The target was the glycine cleavage T-protein (aminomethyl transferase) from Coxiellaceae: MLDYLIVFMPIYTIPLKHFTVIAINGANATTFLQGQLTCDVHKITETHGSLGACCDPKGRIIANFYIFRQKENYYFLLPKSMISFTLNHLKKYAVFSKVKLAVIDDFTTTIKPPVEIEIREIKENTWRALNIEVGLAWIYPQTTMSLIPQMINLQIWGALSFTKGCYIGQEIIARTHYLGKLKRHLYRADVISQSLPTPGDKLKNQKKQDVGMIIEVALKKNKEYKLLAVILDDGINKNVFLNQVLLKNVTAIPTKVEN

The starting binder was this nanobody, numbered sequentially along its chain: EVQLVESGGGLVQAGGSLGLSCSASGLSVPPLFMGWYRQAPGKQREFVARIDVLKDANYADTVKGRFTISRDNAKNTVYLQMNSLKPEDTAVYYCSSEMVFGQTYWGQGTLVTVSS

In silico complex, binder last:
């Protein structure tokens, strides 16, 4: 037995029942995706994928996903709920680029993602809790087109390229990176709530003004929830409420590594 | 630049205890896993323990019941409490941080010597 050769690889687990795959192929697939996505598609190989997103012209995220390549095909791994939003956006441009888009129903037997991820049955709540702890946000129907990539820290996940050619939404994303100040950032928080908080729920200050939005929710125990939320930075020095219930332990997720 | 710094190594008598710590700096996000590996002279590096960001821990059979791993997610710091130490636990102990999507970082190691 050669146990000495076992190398522990960092593996991100994708919940099998919650996710699906969109395949993109065609001779122009790389060029097409370079113009549609926030990441640098040229850096995607058969052994290393990338996080990425597609945006509208104003830089609002339509969907984010994990992208990898197998032979001549690109694959988007994303929540099932985001299939329609992603396909409807990409189809507008796919015809002129002569690329084909297809949902892969039984993808576990037909694709082999890079070793950095695995796809298996896990409890969705465990997956959500993990995402909140590492600060990794996914877009859902309730949060689509509501956020620019930097609000959910896509820049720190290698999901945004600032050195490649043009892509849809780039002007706003690049302006935020080089020139603008971002006023809304990603936070963790806790809440005790009688009803289930959901992505897209609005957060309010003591004057009942909108100051943020829930991005992700995981049950801790009983009626206690852990949250990922995009919140106005100026609002965190004051009380923040979900349905009149005070959020607790509101903590910034770092936007950049310092020191 | 990502840096992992181990501390707490030293000389201890068999049957004794020692606590190791490792702080990770320069990380843009919390590691998915933090862990400890060890390498005795003339041997290959071997797994000791790891703990995920939800604080679920796994141990090598040779240390179960004697070693306890823990982590502080706010500080990106991992700890290894080593009890009932044996001379065969003598090794350089390396901290690891394993990032979502493939990056693994290593510390420089801290020497633990268990004398009989």
């Amino acid at each position: 037995m050669l146990d000495y050769l076992i190398v522990f690889m960092p593996i991100y687990t994708i919940p099998l029942k919650h996710f699906t795959v969109i395949a993109i192929n065609g001779a122009n697939a790389t060029t097409f995706l370079q113009g549609q996505l926030t990441c640098d598609v040229h850096k995607i190989t058969e052994t290393h994928g990338s996080l990425g997103a597609c945006c509208d012209p104003k830089g609002r995220i339509i969907a984010n996903f994990y992208i990898f390549r197998q032979k001549e095909n690109y694959y988007f791994l994303l929540p099932k709920s985001m299939i329609s939003f992603t396909l409807n956006h990409l189809k507008k441009y796919a015809v002129f680029s002569k690329v084909k888009l297809a949902v892969i129903d039984d993808f576990t037997t037909t694709i082999k993602p890079p070793v950095e991820i695995e796809i298996r049955e896990i409890k969705e709540n465990t997956w959500r809790a993990l995402n909140i702890e590492v600060g990794l946000a996914w877009i859902y129907p309730q949060t689509t087109m509501s956020l620019i990539p930097q609000m959910i820290n896509l820049q720190i996940w290698g999901a945004l390229s600032f050195t490649k050619g043009c892509y849809i939404g780039q002007e706003i994303i690049a302006r935020t990176h080089y020139l603008g100040k971002l006023k809304r950032h990603l936070y963790r928080a806790d809440v005790i709530s009688q009803s289930l908080p959901t992505p897209g729920d609005k957060l309010k200050n003591q004057k009942k003004q909108d100051v943020g939005m829930i991005i992700e929710v995981a049950l801790k125990k009983n009626k206690e929830y852990k949250l990922l939320a995009v919140i106005l930075d100026d609002g965190i020095n004051k009380n923040v409420f979900l349905n009149q219930v005070l959020l607790k332990n509101v903590t910034a997720i770092p936007t950049k590594v310092e020191n | 630049e990502v840096q992992l710094v181990e501390s707490g190594g030293g000389l201890v008598q068999a049957g004794g205890s020692l606590g190791l710590s490792c702080s990770a700096s320069g990380l843009s996000v919390p590691p998915l896993f933090m862990g400890w590996y060890r390498q005795a002279p003339g041997k290959q590096r071997e797994f000791v323990a790891r703990i995920d960001v939800l604080k679920d821990a796994n141990y090598a059979d040779t240390v179960k019941g004697r070693f306890t791993i823990s982590r502080d997610n706010a500080k990106n710091t991992v700890y290894l409490q080593m009890n009932s130490l044996k001379p065969e636990d003598t090794a350089v102990y390396y901290c690891s941080s394993e990032m979502v999507f493939g990056q693994t970082y290593w510390g420089q190691g801290t020497l633990v010597t268990v004398s009989s």

All the structures and binding changes that follow were computed predictions, not measurements.

The first variant combined L32E in CDR1 with F101L in CDR3. The binder's Leu32 had rested on target Leu130, and its Phe101 among target Tyr12, Leu51, Tyr66, Glu116 and Ile117. Predicted affinity was severely compromised. No reliable pose emerged, and although a charge beside a leucine and a lost aromatic ring were both plausible causes, their effects could not be separated.

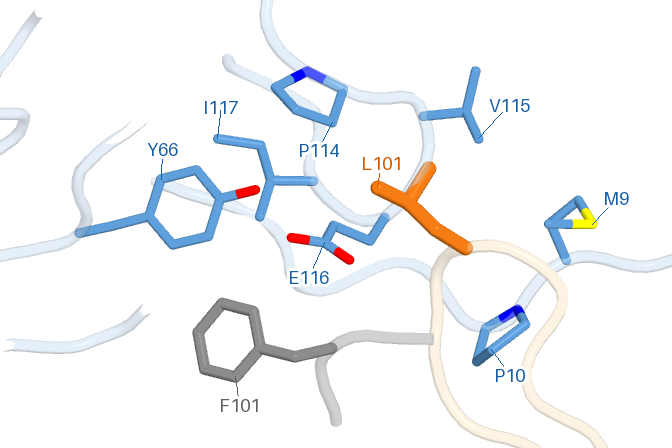
F101L, with the variant laid onto the earlier pose, showing the old side chain in gray, the new in orange, and target residues including Tyr66, Glu116 and Ile117 in blue. The close-ups each come from a single predicted structure, whose polar contacts are dashed; the discussion ignores those that don't recur across predictions.

L27I changed a CDR1 leucine that only grazed target Val257. This variant was expected to bind about as well as the working design, which remained the starting sequence. Ile27 brushed target Glu258 in a shifted pose, and the framework lost contact with target Tyr4 and Phe8, suggesting that those framework contacts contributed little.

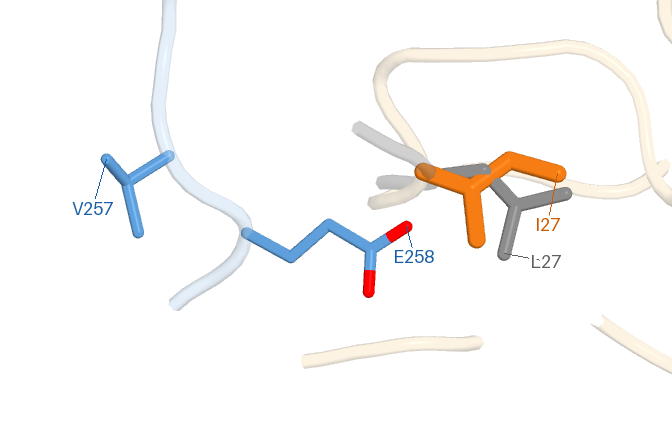
L27I beside target Val257 and Glu258.

In CDR2, L54I altered a leucine lying against target Ala129 and Leu130. Set against the working design, the variant was modelled as an equivalent binder and was not kept. Ile54 held the same partners, while framework Arg45 reached target Leu5. This patch apparently accepted either branching of the side chain.

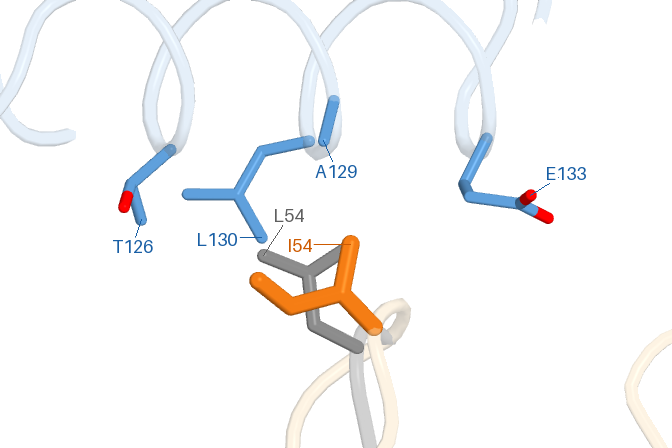
L54I with target Thr126, Ala129, Leu130 and Glu133.

S28T added a methyl group to a CDR1 serine that touched target Val257. Predicted affinity was essentially unaltered, and the serine stayed. Thr28 leaned on target Lys256 instead, and framework Gln44 left target Tyr4, a rearrangement that seemed to matter little.

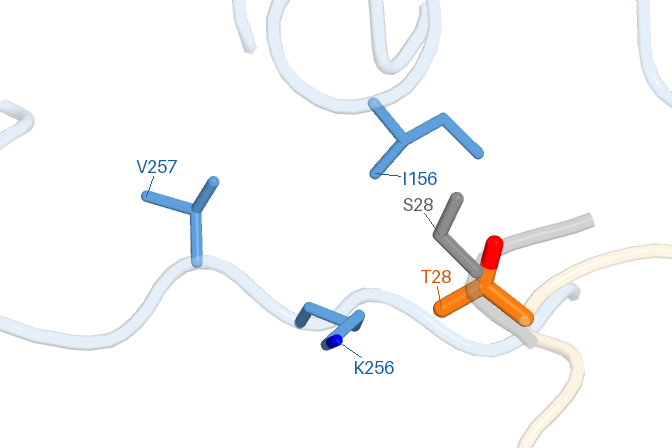
S28T near target Ile156, Lys256 and Val257.

S28Y put a large aromatic ring in place of that same serine beside target Val257. The variant was expected to bind about as tightly as the working design and was set aside. Tyr28 spread across target Ile156, Lys256 and Val257, while framework Tyr37 lost target Phe8. Covering more surface here was evidently not enough to help.

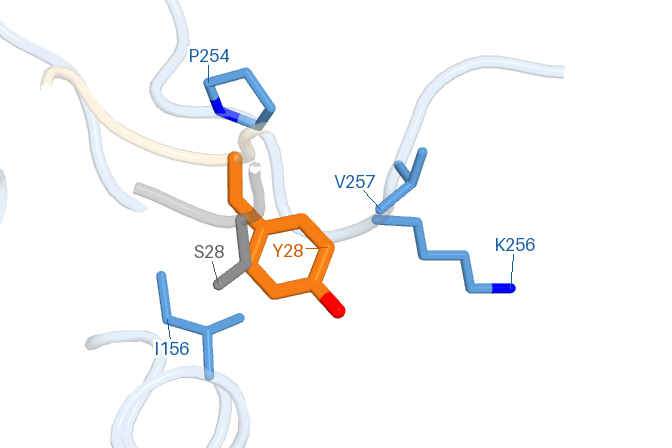
S28Y with target Ile156, Pro254, Lys256 and Val257.

Q103E gave a negative charge to a CDR3 residue that had only skimmed target Pro10. The variant was modelled as a stronger binder and became the working design. Glu103 itself just brushed target His48, but the pose moved. Binder Asp52 gained target Leu130, binder Val100 gained target Leu136, and binder Phe101 exchanged target Leu51 and Ile117 for Leu77. The benefit may have come from this reseating more than from any direct contact.

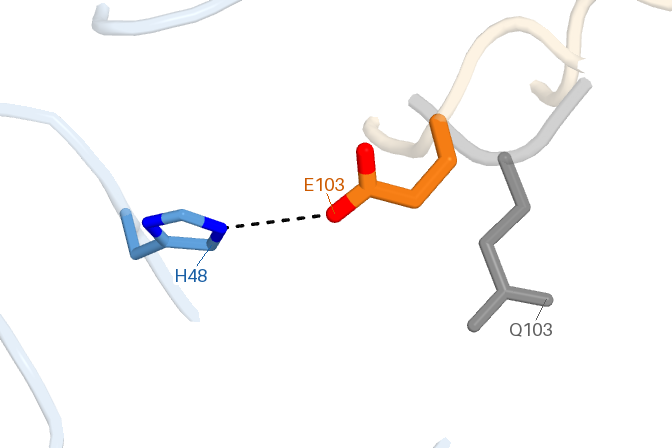
Q103E and target His48.

E98M replaced a CDR3 glutamate pressed against target Pro10 and Ile117. Predicted affinity improved, and the substitution was carried forward. Met98 kept only Pro10, and framework Tyr37 lost target Phe8, so added contact did not explain the gain. More likely, it helped to remove a charge from nonpolar surroundings, where a carboxylate sheds water without compensation.

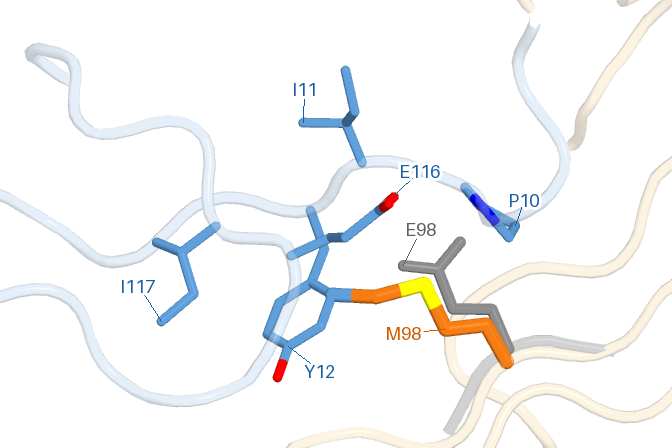
E98M among target Pro10, Ile11, Tyr12 and Ile117.

F101L was then made alone. In the working design, Phe101 lay among target Ile14, Leu51, Tyr66, Leu77, Trp127, Leu136 and Trp138. The variant was expected to bind far less tightly. Leu101 retained only Ile14, Leu77 and Trp127, the pose shifted, and binder Pro30 came off target Val134. Leucine is hydrophobic too, but probably could not fill the space as a broad, flat ring did.

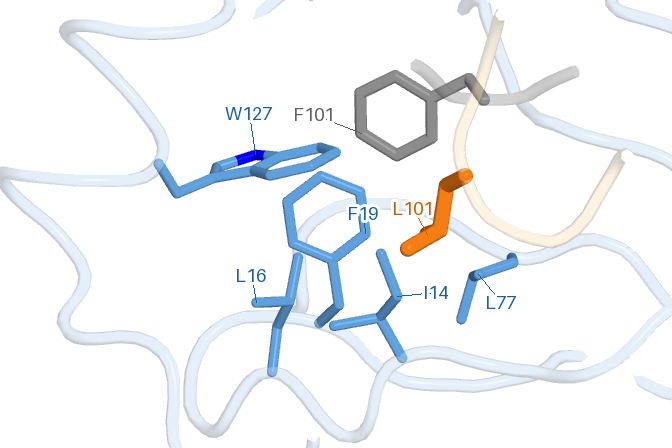
F101L, with the old binder laid onto the new pose, near target Ile14, Leu77 and Trp127.

The next variant paired R50F in CDR2 with M98T in CDR3. Arg50 had scarcely reached target Pro10, while Met98 sat against it. The pair gave a stronger predicted binder, and both substitutions entered the working design. Phe50 settled on target Phe8 and Pro10, whereas Thr98 lightly touched target Met9 and Pro10. An aromatic ring suits phenylalanine and proline neighbours, but neither substitution could be credited alone.

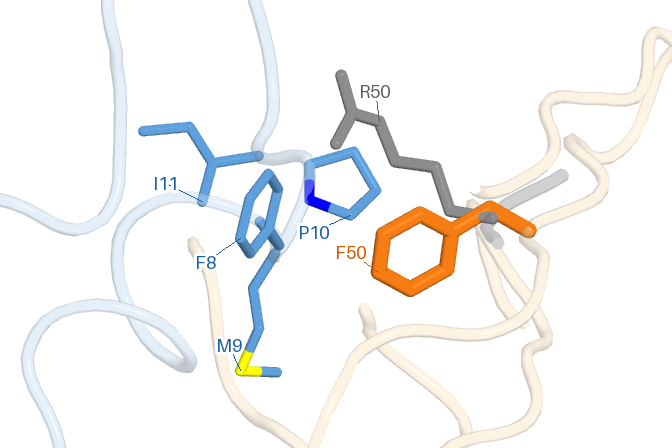
R50F with target Phe8, Met9, Pro10 and Ile11.

F50R restored the arginine in place of that ring on target Phe8 and Pro10, and came with T104I, at a CDR3 threonine grazing target Met9. Predicted affinity was compromised. Neither new side chain held a consistent contact, although binder Glu103 gained a hydrogen bond to target His48 and binder Trp106 met target Phe8. This fitted a useful role for Phe50, though T104I may have shared the blame.

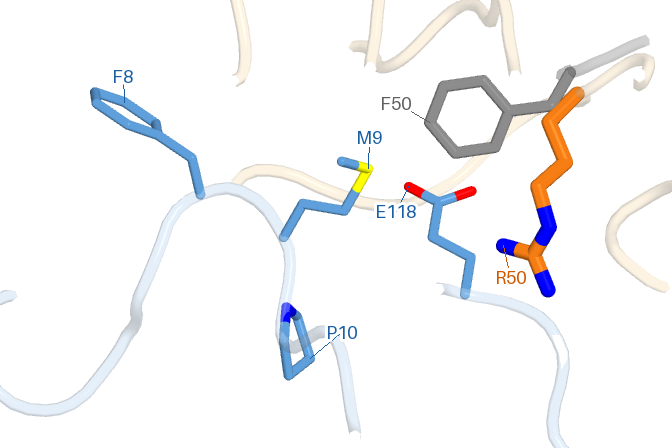
F50R near target Phe8, Met9, Pro10 and Glu118.

F101Y added a hydroxyl to the CDR3 ring, which now sat among target Tyr12, Leu51, Tyr66, Ile117 and Leu136. The variant was expected to bind much more weakly than the working design. In an altered pose, Tyr101 touched target Leu51, Tyr66 and Trp157, and binder Val100 gained target Trp127. A polar group was probably hard to accommodate in this largely hydrophobic pocket.

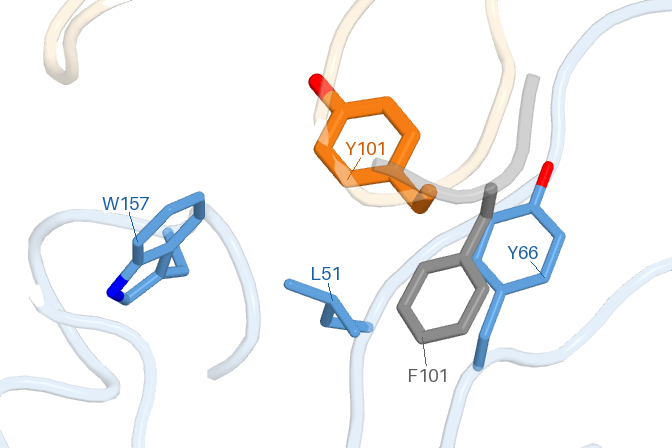
F101Y, with the old binder laid onto the new pose, beside target Leu51, Tyr66 and Trp157.

F101V swapped the ring in that same pocket for a small, branched side chain. Against the working design, this was a weaker predicted binder. The pose moved, Val101 reached only target Trp127, and binder Val29 and Pro30 lost target Ile156 and Val134, respectively. Valine was presumably too short, though the contacts did not explain why it cost less than leucine had.

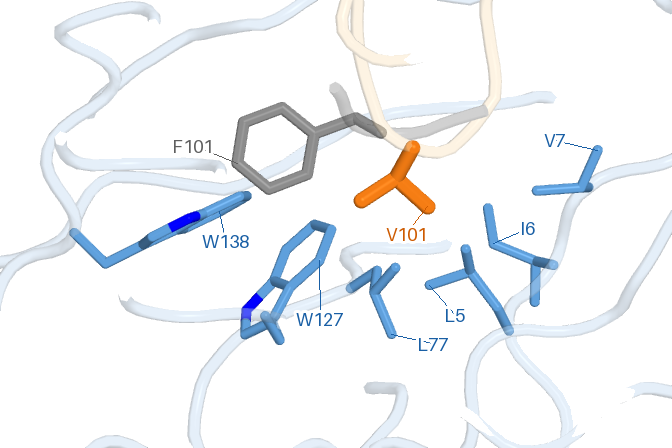
F101V, with the old binder laid onto the new pose, near target Leu77, Trp127 and Trp138.

T98E brought back the original glutamate where threonine had skimmed target Met9 and Pro10. Predicted affinity fell sharply. Glu98 pressed on target Pro10 and Ile11 in a changed pose, making closer contact but with nonpolar partners. Together with E98M, this suggested that a negative charge was unwelcome here.

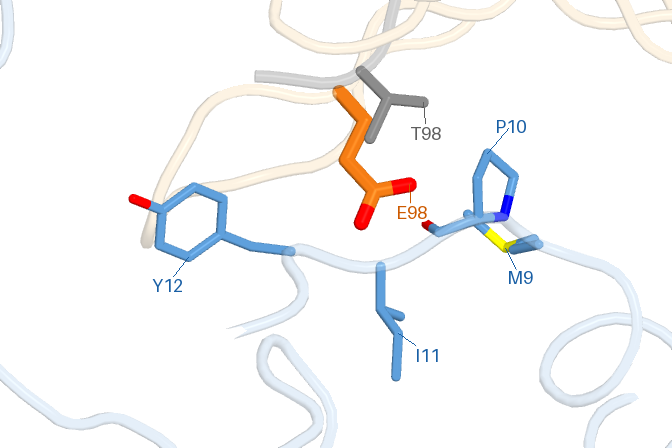
T98E with target Met9, Pro10, Ile11 and Tyr12.

Back in CDR1, V29D replaced a valine nestled against target Ile156 and Trp157. The variant was expected to bind far less tightly than the working design. Asp29 only grazed those residues and target Val134, which binder Pro30 no longer held. A new hydrogen bond from framework Tyr37 to the backbone of target Phe8 did not offset the likely cost of a charge on this hydrophobic patch.

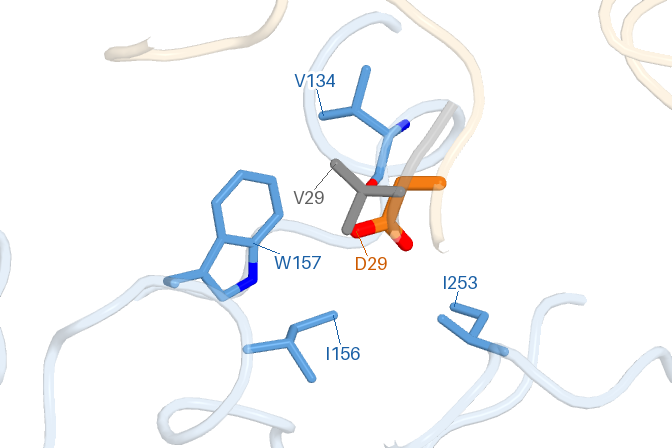
V29D near target Val134, Ile156 and Trp157.

F101W enlarged the ring surrounded by target Tyr12, Leu51, Tyr66, Ile117 and Leu136. It was modelled as a far weaker binder than the working design. Trp101 kept Leu51 and Tyr66 and reached target Ile14, but lost the others, while framework Tyr37 hydrogen-bonded to the backbone of target Phe8. The indole was probably too bulky to sit as phenylalanine had.

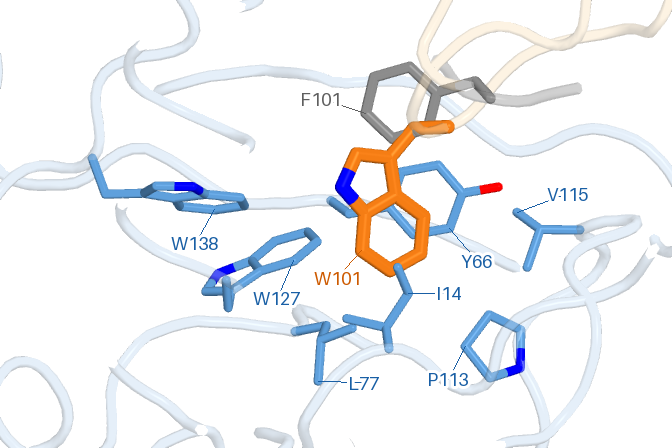
F101W among target Ile14, Tyr66, Leu77 and Trp127.

F50I and L54F came together in CDR2, where Phe50 had covered target Phe8 and Pro10, and Leu54 target Ala129 and Leu130. Predicted affinity was badly compromised. The pose shifted and Ile50 kept only Pro10. Phe54 added target Glu133, but binder Val53 lost target Leu130. The missing ring at one position, the extra bulk at the other, or both could have been responsible.

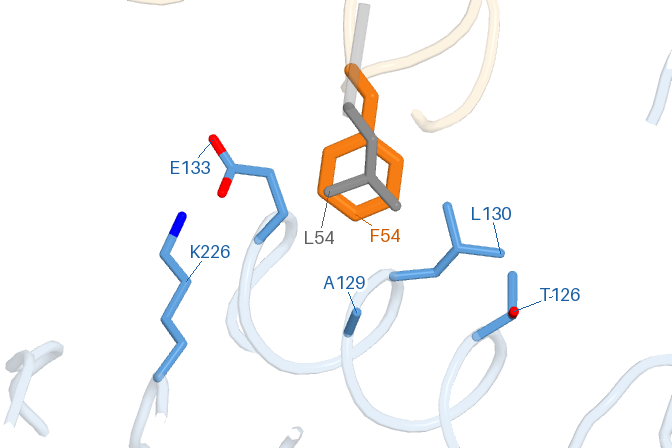
L54F beside target Ala129, Leu130 and Glu133.

F101I put an aliphatic side chain in place of the ring contacting target Tyr12, Leu51, Tyr66, Ile117 and Leu136. The variant was expected to bind much less tightly than the working design. Ile101 held only Tyr66, and as the pose moved, binder Val29 lost target Ile156 and binder Pro30 lost target Val134. As with leucine and valine, a poor fit in CDR3 seemed to unsettle CDR1 as well.

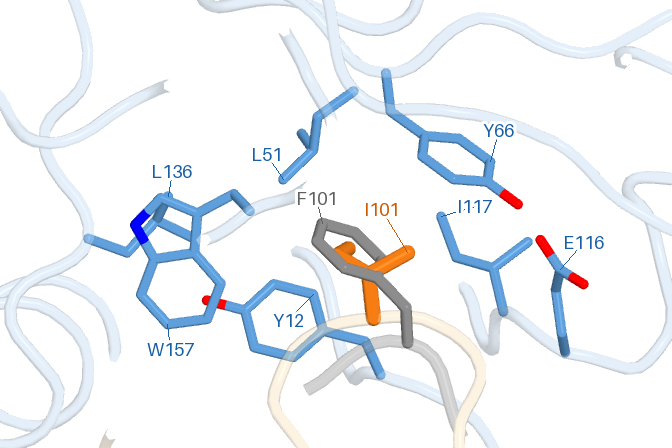
F101I, with the old binder laid onto the new pose, among target Tyr12, Leu51, Tyr66, Ile117 and Leu136.

The best design overall carried R50F, E98T and Q103E. It had a confidently modelled interface and was predicted to bind far better than the start: EVQLVESGGGLVQAGGSLGLSCSASGLSVPPLFMGWYRQAPGKQREFVAFIDVLKDANYADTVKGRFTISRDNAKNTVYLQMNSLKPEDTAVYYCSSTMVFGETYWGQGTLVTVSS

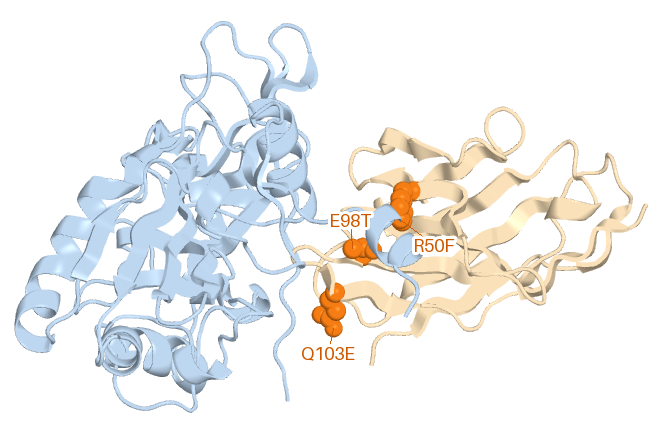
The final complex, with the target in pale blue, the binder in pale orange, and the side chains changed by R50F, E98T and Q103E as orange spheres.

So what did this target want? The predictions favored a largely hydrophobic interface, with phenylalanine at binder position 101 against target Tyr12, Leu51, Tyr66, Ile117 and Leu136. Every replacement tried there, whether smaller, larger or more polar, fared worse. They also favored a nonpolar residue at 29 against target Ile156 and Trp157, an uncharged one at 98 near target Pro10, and glutamate over glutamine at 103. Phenylalanine at 50, on target Phe8 and Pro10, looked useful, although it was never changed alone.

Around these, binder Pro30, Leu32, Asp52, Val53 and Leu54 covered the target helix running through Leu130 and Val134, binder Phe33 met target Pro10 and Ile11, and binder Val100 met target Tyr12, Val134 and Trp157. Most of these positions went untested, while the substitutions at 27 and 28 made little difference. What the predictions warned against most clearly was a negative charge at 29 or 98, and giving up the shape of Phe101.